# A nanobody against the methyltransferase RsmD

The target was 16S rRNA (guanine(966)-N(2))-methyltransferase RsmD from Clostridia.

Target sequence: MRIIGGKHKGRKLRSFDGTDVRPTSDRAREALFNIFQTKIFGCDFYDGFCGSGAVGIEALSRGANVVMTDISPLSVKLTNENLAMIAEKAEVAESDCLKYLSNTKKRFDIIFLDPPYATDLGKKALAVVSCRGLLKEGGFAIFESDKEYVEAFDEIAFIRSRKYGKAIFNIYGKK

Starting nanobody, numbered sequentially: DVQLVESGGGLVQPGGSLRLSCAASESLENIGVVAWYRQGPGEQRELVAVIIIDGSTAYADSVKGRFTISRDNAKNMVYLLMSNLRPEDTAVYYCNRSSRGPWGQGTQVTVSS

Co-folded model of the target and the binder:
Amino acid sequence: MRIIGGKHKGRKLRSFDGTDVRPTSDRAREALFNIFQTKIFGCDFYDGFCGSGAVGIEALSRGANVVMTDISPLSVKLTNENLAMIAEKAEVAESDCLKYLSNTKKRFDIIFLDPPYATDLGKKALAVVSCRGLLKEGGFAIFESDKEYVEAFDEIAFIRSRKYGKAIFNIYGKK
Amino acid sequence: DVQLVESGGGLVQPGGSLRLSCAASESLENIGVVAWYRQGPGEQRELVAVIIIDGSTAYADSVKGRFTISRDNAKNMVYLLMSNLRPEDTAVYYCNRSSRGPWGQGTQVTVSS
């Protein structure tokens, strides 16, 4: 798994169980960052299900201020190892995403949500983002899923979905 | 504009129960998300519970397992069933679909022996 752009372009990141990053994952991550490439520098970015940190660290490499959370202590450990490998620091916390979003005093330009596909965690997170007003003006919440998700929220609006292989990015904007 | 009006608050003892009601001025089928918020004395307003149009719910950690949000589309009502109430649940409770307001008058819940 490699950082695609920014300060750390080309640096290799570790994955779970030492597996190499597949080209399809790199292409989906590149496509994701093309969605908001004009906003990423200097923005406040939240990665709510960070895993190995691949998305959050890509944002950091591109100049974002990043917060990453994951409920798994193994994910938090791996993310911190990857940050250390590139000599960077970011806020990484062992937390349930819904708990974090329900309690944070921060607002974000970009919120990225990649929960396990067989859960309702993504739609719950979007509802909390809307009900707590967690997006800044012009901000986006992106929910990665295996099916398009369209829902009417009060403070965020569905813009479009973009499909890259099995991944669908459901893009919501601040109203 | 949709109006949401809170009722059902009162004085209860610790461990007691209350059900708050949120009456909608329009069909709930046109309202994607409704939430309960609360504001304690000298505190910031905080999210308590959320219900989505499909019935999915989310709760603040402080109330999880004790509070239940529900909706009745036929009556245009959203409810908050509060069980095992504690003094720290004392607050004005508001229902809203937005963090920005406008806010209703709310309904006072006081938990005191």

All structures and binding effects described here were computed, not measured.

## CDR contacts with the target's helices and acidic loop

Predicted binding deteriorated after the binder edits Gly32Asn and Arg100Asn. Gly32 had only grazed target Glu151 and Ala152, whereas Arg100 had formed a salt bridge with target Glu155. Losing that pair may have mattered, but the design could not be placed reliably and was dropped.

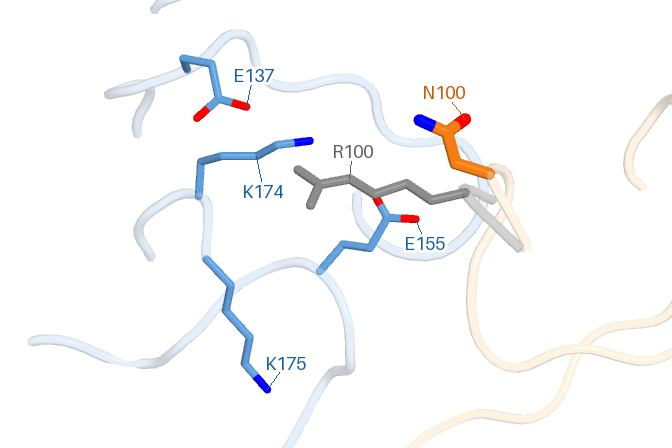
Arg100Asn overlaid on the earlier pose near target Glu155 and Lys174, with the old side chain gray, the new orange and the target blue. Here and below, any dashes link polar atoms that lie close in one sampled model; the text goes by what most predictions agree on, which may be fewer bonds.

The predicted outcome of Gly32Tyr with Val50Ser was a loss of binding. Binder Val50 had rested against target Cys131, a nonpolar contact that serine would probably fill poorly, and tyrosine added considerable bulk at 32. No dependable pose distinguished these explanations.

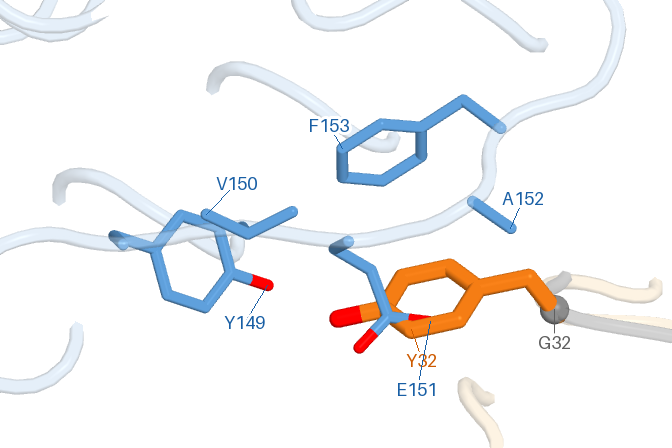
Gly32Tyr overlaid on the earlier pose beside target Glu151, Ala152 and Phe153.

Ile52Ser with Ser99Asn loosened the modelled hold. Binder Ile52 had lain against target Lys123 and Ala127, while Ser99 had hydrogen-bonded to target Gly133 and Glu155. Either set of contacts could have suffered, although the new arrangement was uncertain.

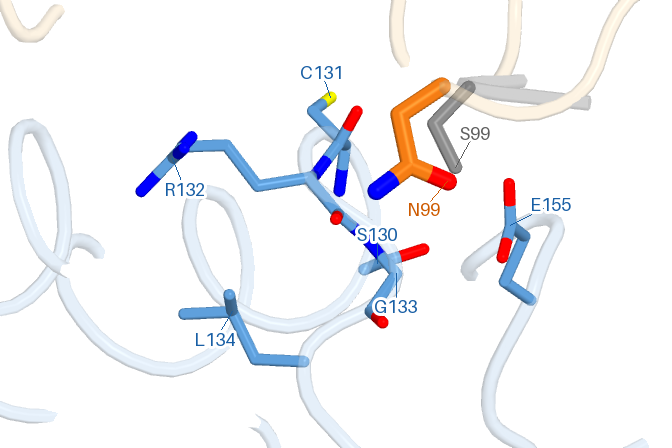
Ser99Asn overlaid on the earlier pose near target Arg132, Gly133 and Glu155.

Computed binding weakened after Ile52Thr and Arg97His. Threonine offered less nonpolar surface, and a mostly neutral histidine was unlikely to replace the salt bridge from Arg97 to target Asp154. No reliable pose emerged, and the starting design remained the running best.

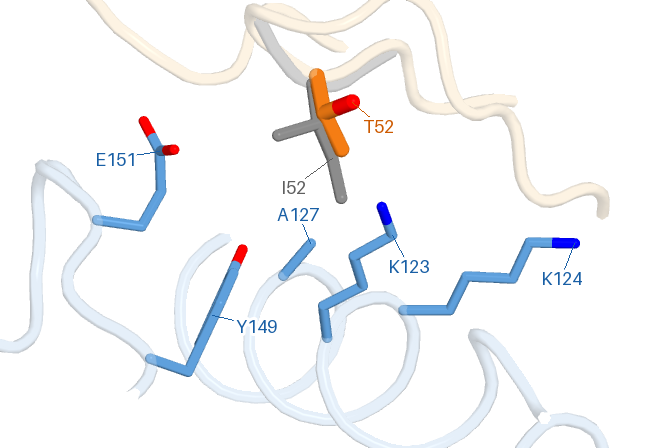
Ile52Thr overlaid on the earlier pose beside target Lys123, Lys124 and Ala127.

The outcome of Ala58Val with Ser99Pro was a large predicted gain in binding. Ala58 had scarcely reached target Val128, but valine packed against both it and Lys124. Pro99 exchanged serine's hydrogen bonds for packing on target Cys131, Arg132 and Glu155. Binder Ile52 also gained contact with target Lys124, while Arg100 lost its backbone hydrogen bond. Added packing plausibly outweighed the lost bonds, and both edits were carried forward.

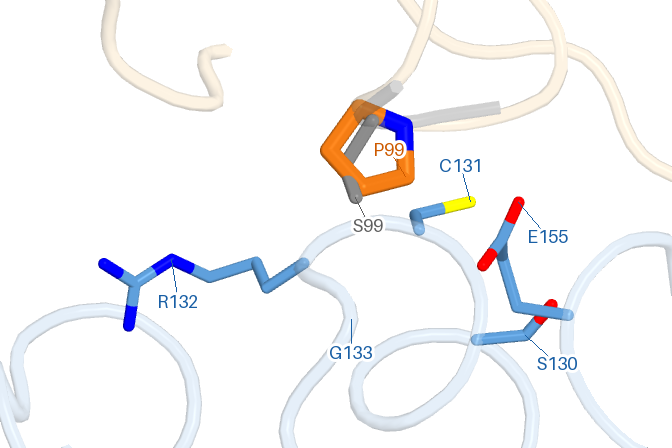
Ser99Pro among target Cys131, Arg132, Gly133 and Glu155.

## CDR3 beside target Cys131, Asp154 and Glu155

Val58Ala with Arg100Ser made the predicted hold far looser. The edits removed the valine that had reached target Lys124 and Val128, along with the charge paired with target Glu155. Both losses could have contributed, and the design had no trustworthy pose.

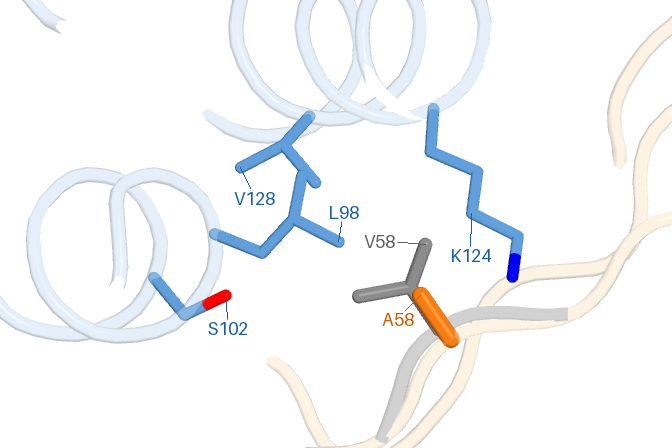
Val58Ala overlaid on the earlier pose near target Leu98, Lys124 and Val128.

Modelled binding deteriorated sharply after Arg97Asn and Pro99Asn. The short, neutral Asn97 hardly reached target Asp154, and its salt bridge was gone. Asn99 made a backbone hydrogen bond to target Glu155, and binder Ser98 and Arg100 picked up bonds to Asp154. These apparently could not compensate for losing the arginine, the proline or both.

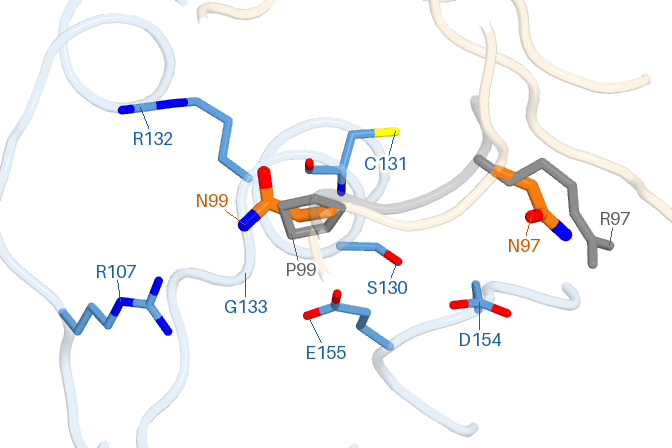
Pro99Asn and Arg97Asn beside target Cys131, Arg132, Asp154 and Glu155.

The computed result of Pro99Val with Arg100Asn was a gain in binding. Valine, which has the backbone NH that proline lacks, formed a main-chain hydrogen bond with target Cys131 and still packed on Arg132. Asn100 replaced the salt bridge to target Glu155 with a hydrogen bond, suggesting that charge was dispensable here. Binder Val33 and Leu47 gained packing, although Ser56 lost some. This design became the running best.

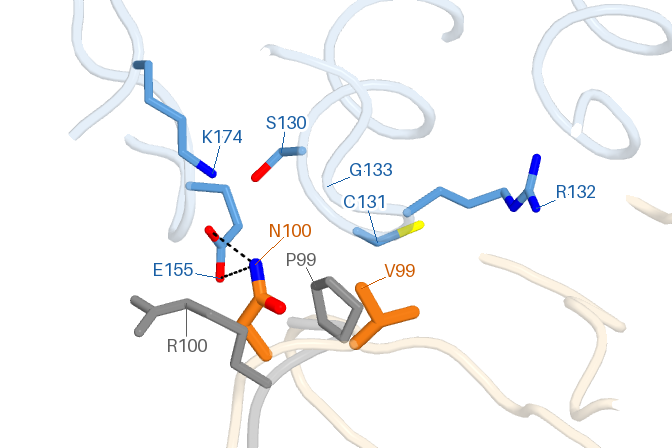
Pro99Val and Arg100Asn beside target Cys131, Arg132 and Glu155.

Ser56Lys with Ser98Ala left the expected hold much looser. The two binder serines had hydrogen-bonded to target Lys123 and Glu155, respectively. Lysine may have been repelled by Lys123, and alanine had no hydroxyl to offer, but no reliable pose confirmed either effect.

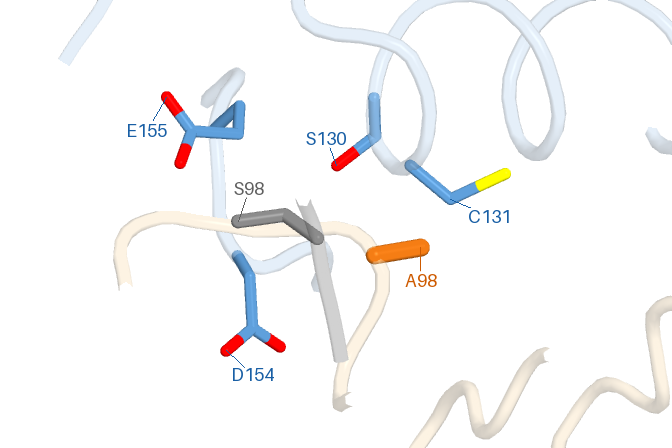
Ser98Ala overlaid on the earlier pose near target Cys131, Asp154 and Glu155.

Predicted binding fell steeply after Arg97Asn and Val99Met. Methionine preserved valine's contacts with target Cys131 and Arg132, whereas Asn97 touched target Asp154 without a salt bridge. Binder Ala35, Leu47 and Ile52 each lost packing. The missing charge pair was again a plausible cause, although the longer methionine could also have disturbed the fit.

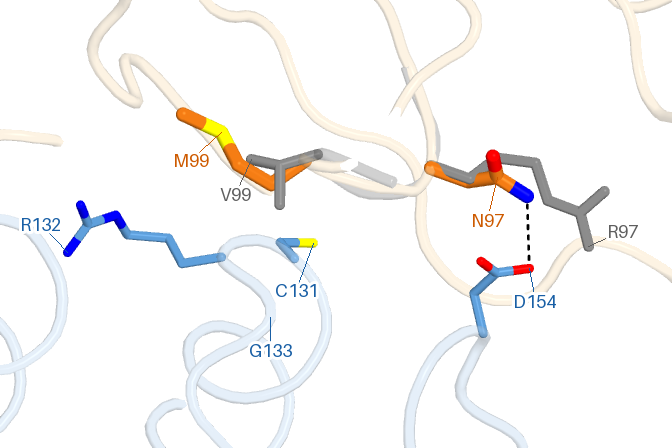
Val99Met and Arg97Asn beside target Cys131, Arg132 and Asp154.

## The helical face and its margins

The predicted outcome of Glu29Ala with Ile53Leu was no real change in binding. Binder position 29 made no lasting contact in either form, and both residues at 53 merely brushed target Glu151. Such peripheral positions probably had little to contribute, and neither edit was kept.

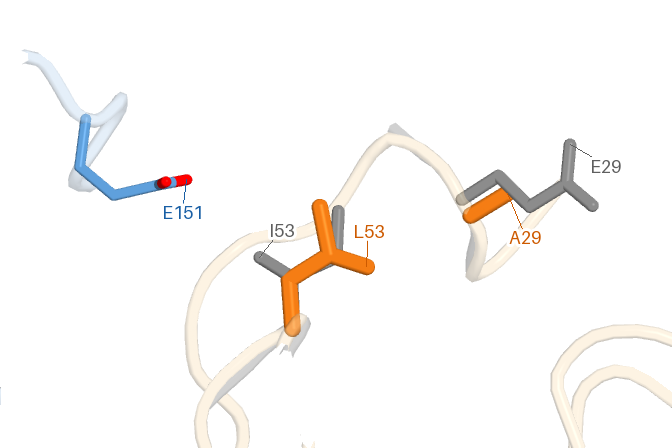
Ile53Leu and Glu29Ala, shown with target Glu151.

Ile53Leu with Ser56Ile loosened the computed hold. Ile56 packed on target Asp120, Lys123 and Lys124 but gave up serine's hydrogen bond to Lys123. Binder Ser98 gained contacts with target Asp154, while Val33, Ala35 and Leu47 of the binder lost packing. Since Leu53 had seemed harmless, the likelier problem was a greasy side chain at 56 among charged neighbours.

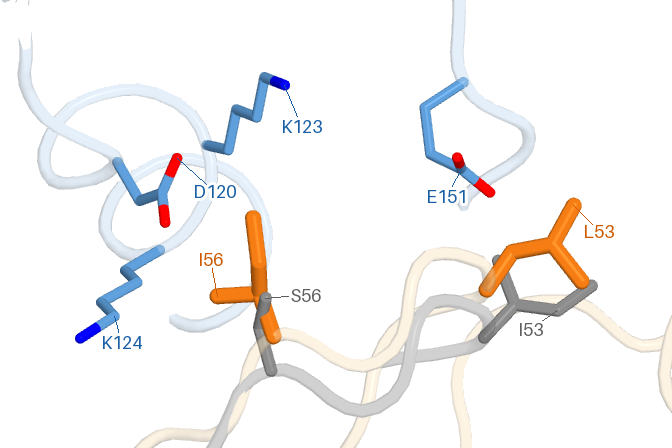
Ser56Ile and Ile53Leu near target Asp120, Lys123, Lys124 and Glu151.

Modelled binding deteriorated greatly after Val50Ala and Ile53Met. Alanine barely reached target Cys131, against which valine had packed, and binder Leu47 lost contact with target Ser102. Met53 stayed peripheral. The contacts pointed to underfilled space beside Cys131, although the two edits were not tested separately.

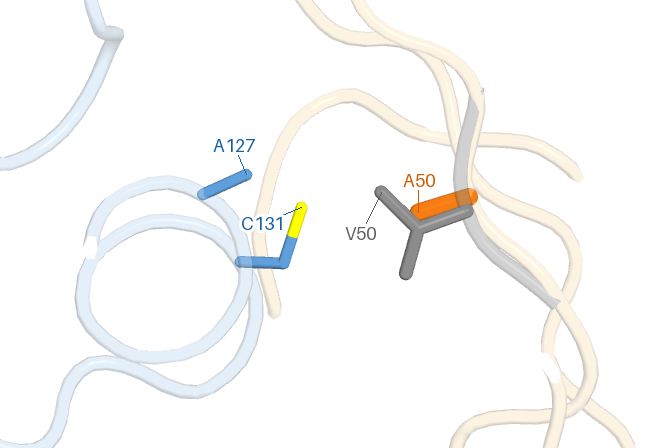
Val50Ala beside target Ala127 and Cys131.

The result of Ala35Asp with Ser98Tyr was a large predicted loss of binding. Both small binder residues had sat against target Cys131, and Ser98 had also bonded to target Glu155. A buried charge or a crowded ring could explain the loss, but the design's placement was uncertain.

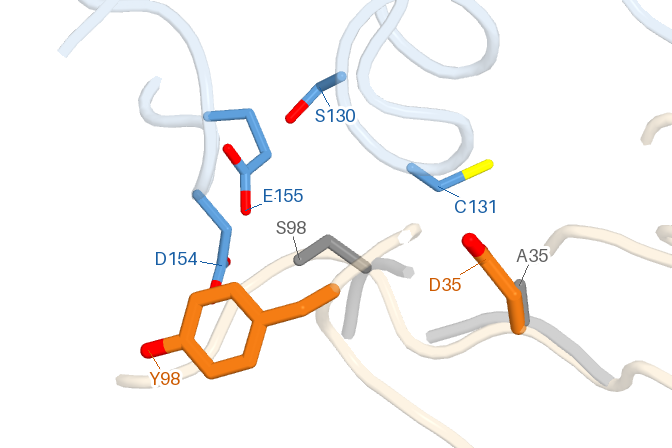
Ser98Tyr and Ala35Asp overlaid on the earlier pose near target Cys131 and Glu155.

## The rim at target Glu151, Asp154 and Lys123

Gly32Asn with Gly101Arg tightened the predicted hold. Asn32 packed on target Glu151 and hydrogen-bonded to the backbone of Ala152. Arg101, at a position that had lacked steady contact, joined binder Arg97 in pairing with target Asp154. Binder Asp54 and Val58 gained packing too. Both edits seemed suited to the acidic loop, and both were carried forward. The running best now contained Asn32 and Asn100, the pair that had fared poorly in the first design, so their effect appeared to depend on the surrounding residues.

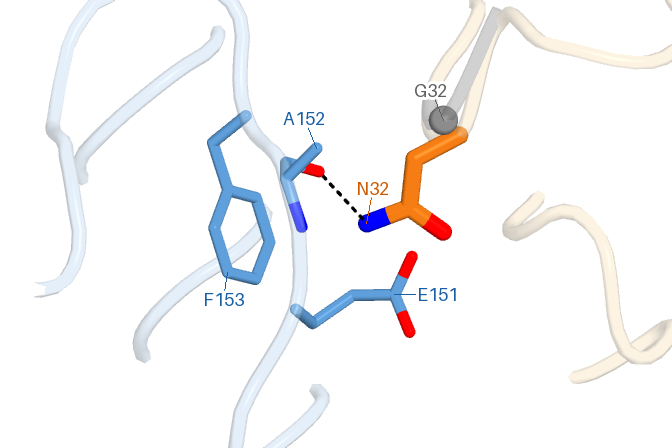
Gly32Asn beside target Glu151, Ala152 and Phe153.

Computed binding deteriorated after Asn32Gln and Asp54Trp. Gln32 kept the bond to target Ala152 and added one to Glu151. Trp54 lay against target Lys123 and Lys124 but forfeited the salt bridge to Lys123. Packing shifted elsewhere, and binder Tyr37 lost its hydrogen bond to the backbone of target Cys131. The lost charge pair or the rearrangement may have been responsible, and the edits were discarded.

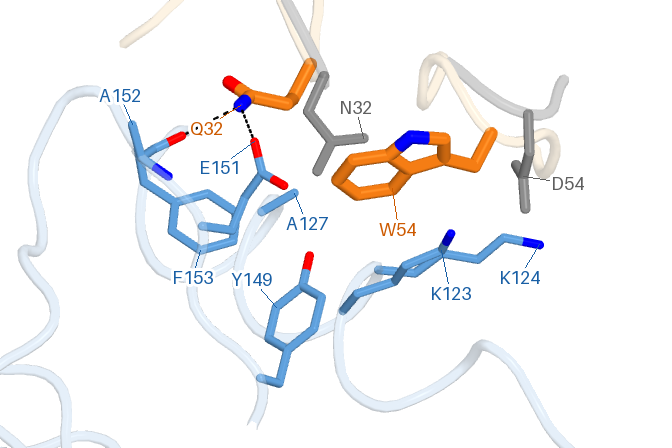
Asn32Gln and Asp54Trp near target Lys123, Lys124, Glu151 and Ala152, with the old binder overlaid on the new pose.

## The interface as a whole

The best design overall carried Gly32Asn, Ala58Val, Ser99Val, Arg100Asn and Gly101Arg. It was predicted to bind far better than the start, with a confidently modelled interface.

Final sequence: DVQLVESGGGLVQPGGSLRLSCAASESLENINVVAWYRQGPGEQRELVAVIIIDGSTVYADSVKGRFTISRDNAKNMVYLLMSNLRPEDTAVYYCNRSVNRPWGQGTQVTVSS

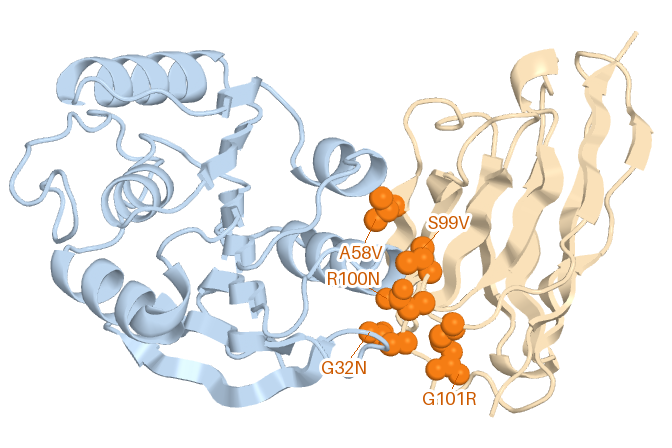
The final complex, with the target pale blue, the binder pale orange and side chains that differ from the start as orange spheres.

Because edits came in pairs, preferences at single positions remained inferences. On the target's helical face, the predictions favored compact nonpolar binder residues: Ala35 and Val50 near Cys131, Ile52 against Ala127, and Val58 against Val128. They also favored keeping the bonds from binder Tyr37 and Val99 to the backbone of target Cys131. Target Lys123 was best served by polar partners, the binder's acidic Asp54 and small Ser56.

Along the target's acidic loop, the predictions favored binder arginines at 97 and 101 facing Asp154, neutral hydrogen-bonding residues at 98 and 100 facing Glu155, and asparagine at 32 beside Ala152. They disfavored designs that removed the charge at 54 or 97, shrank 50, 52 or 58, put a charge at 35, or replaced the serines at 56 and 98.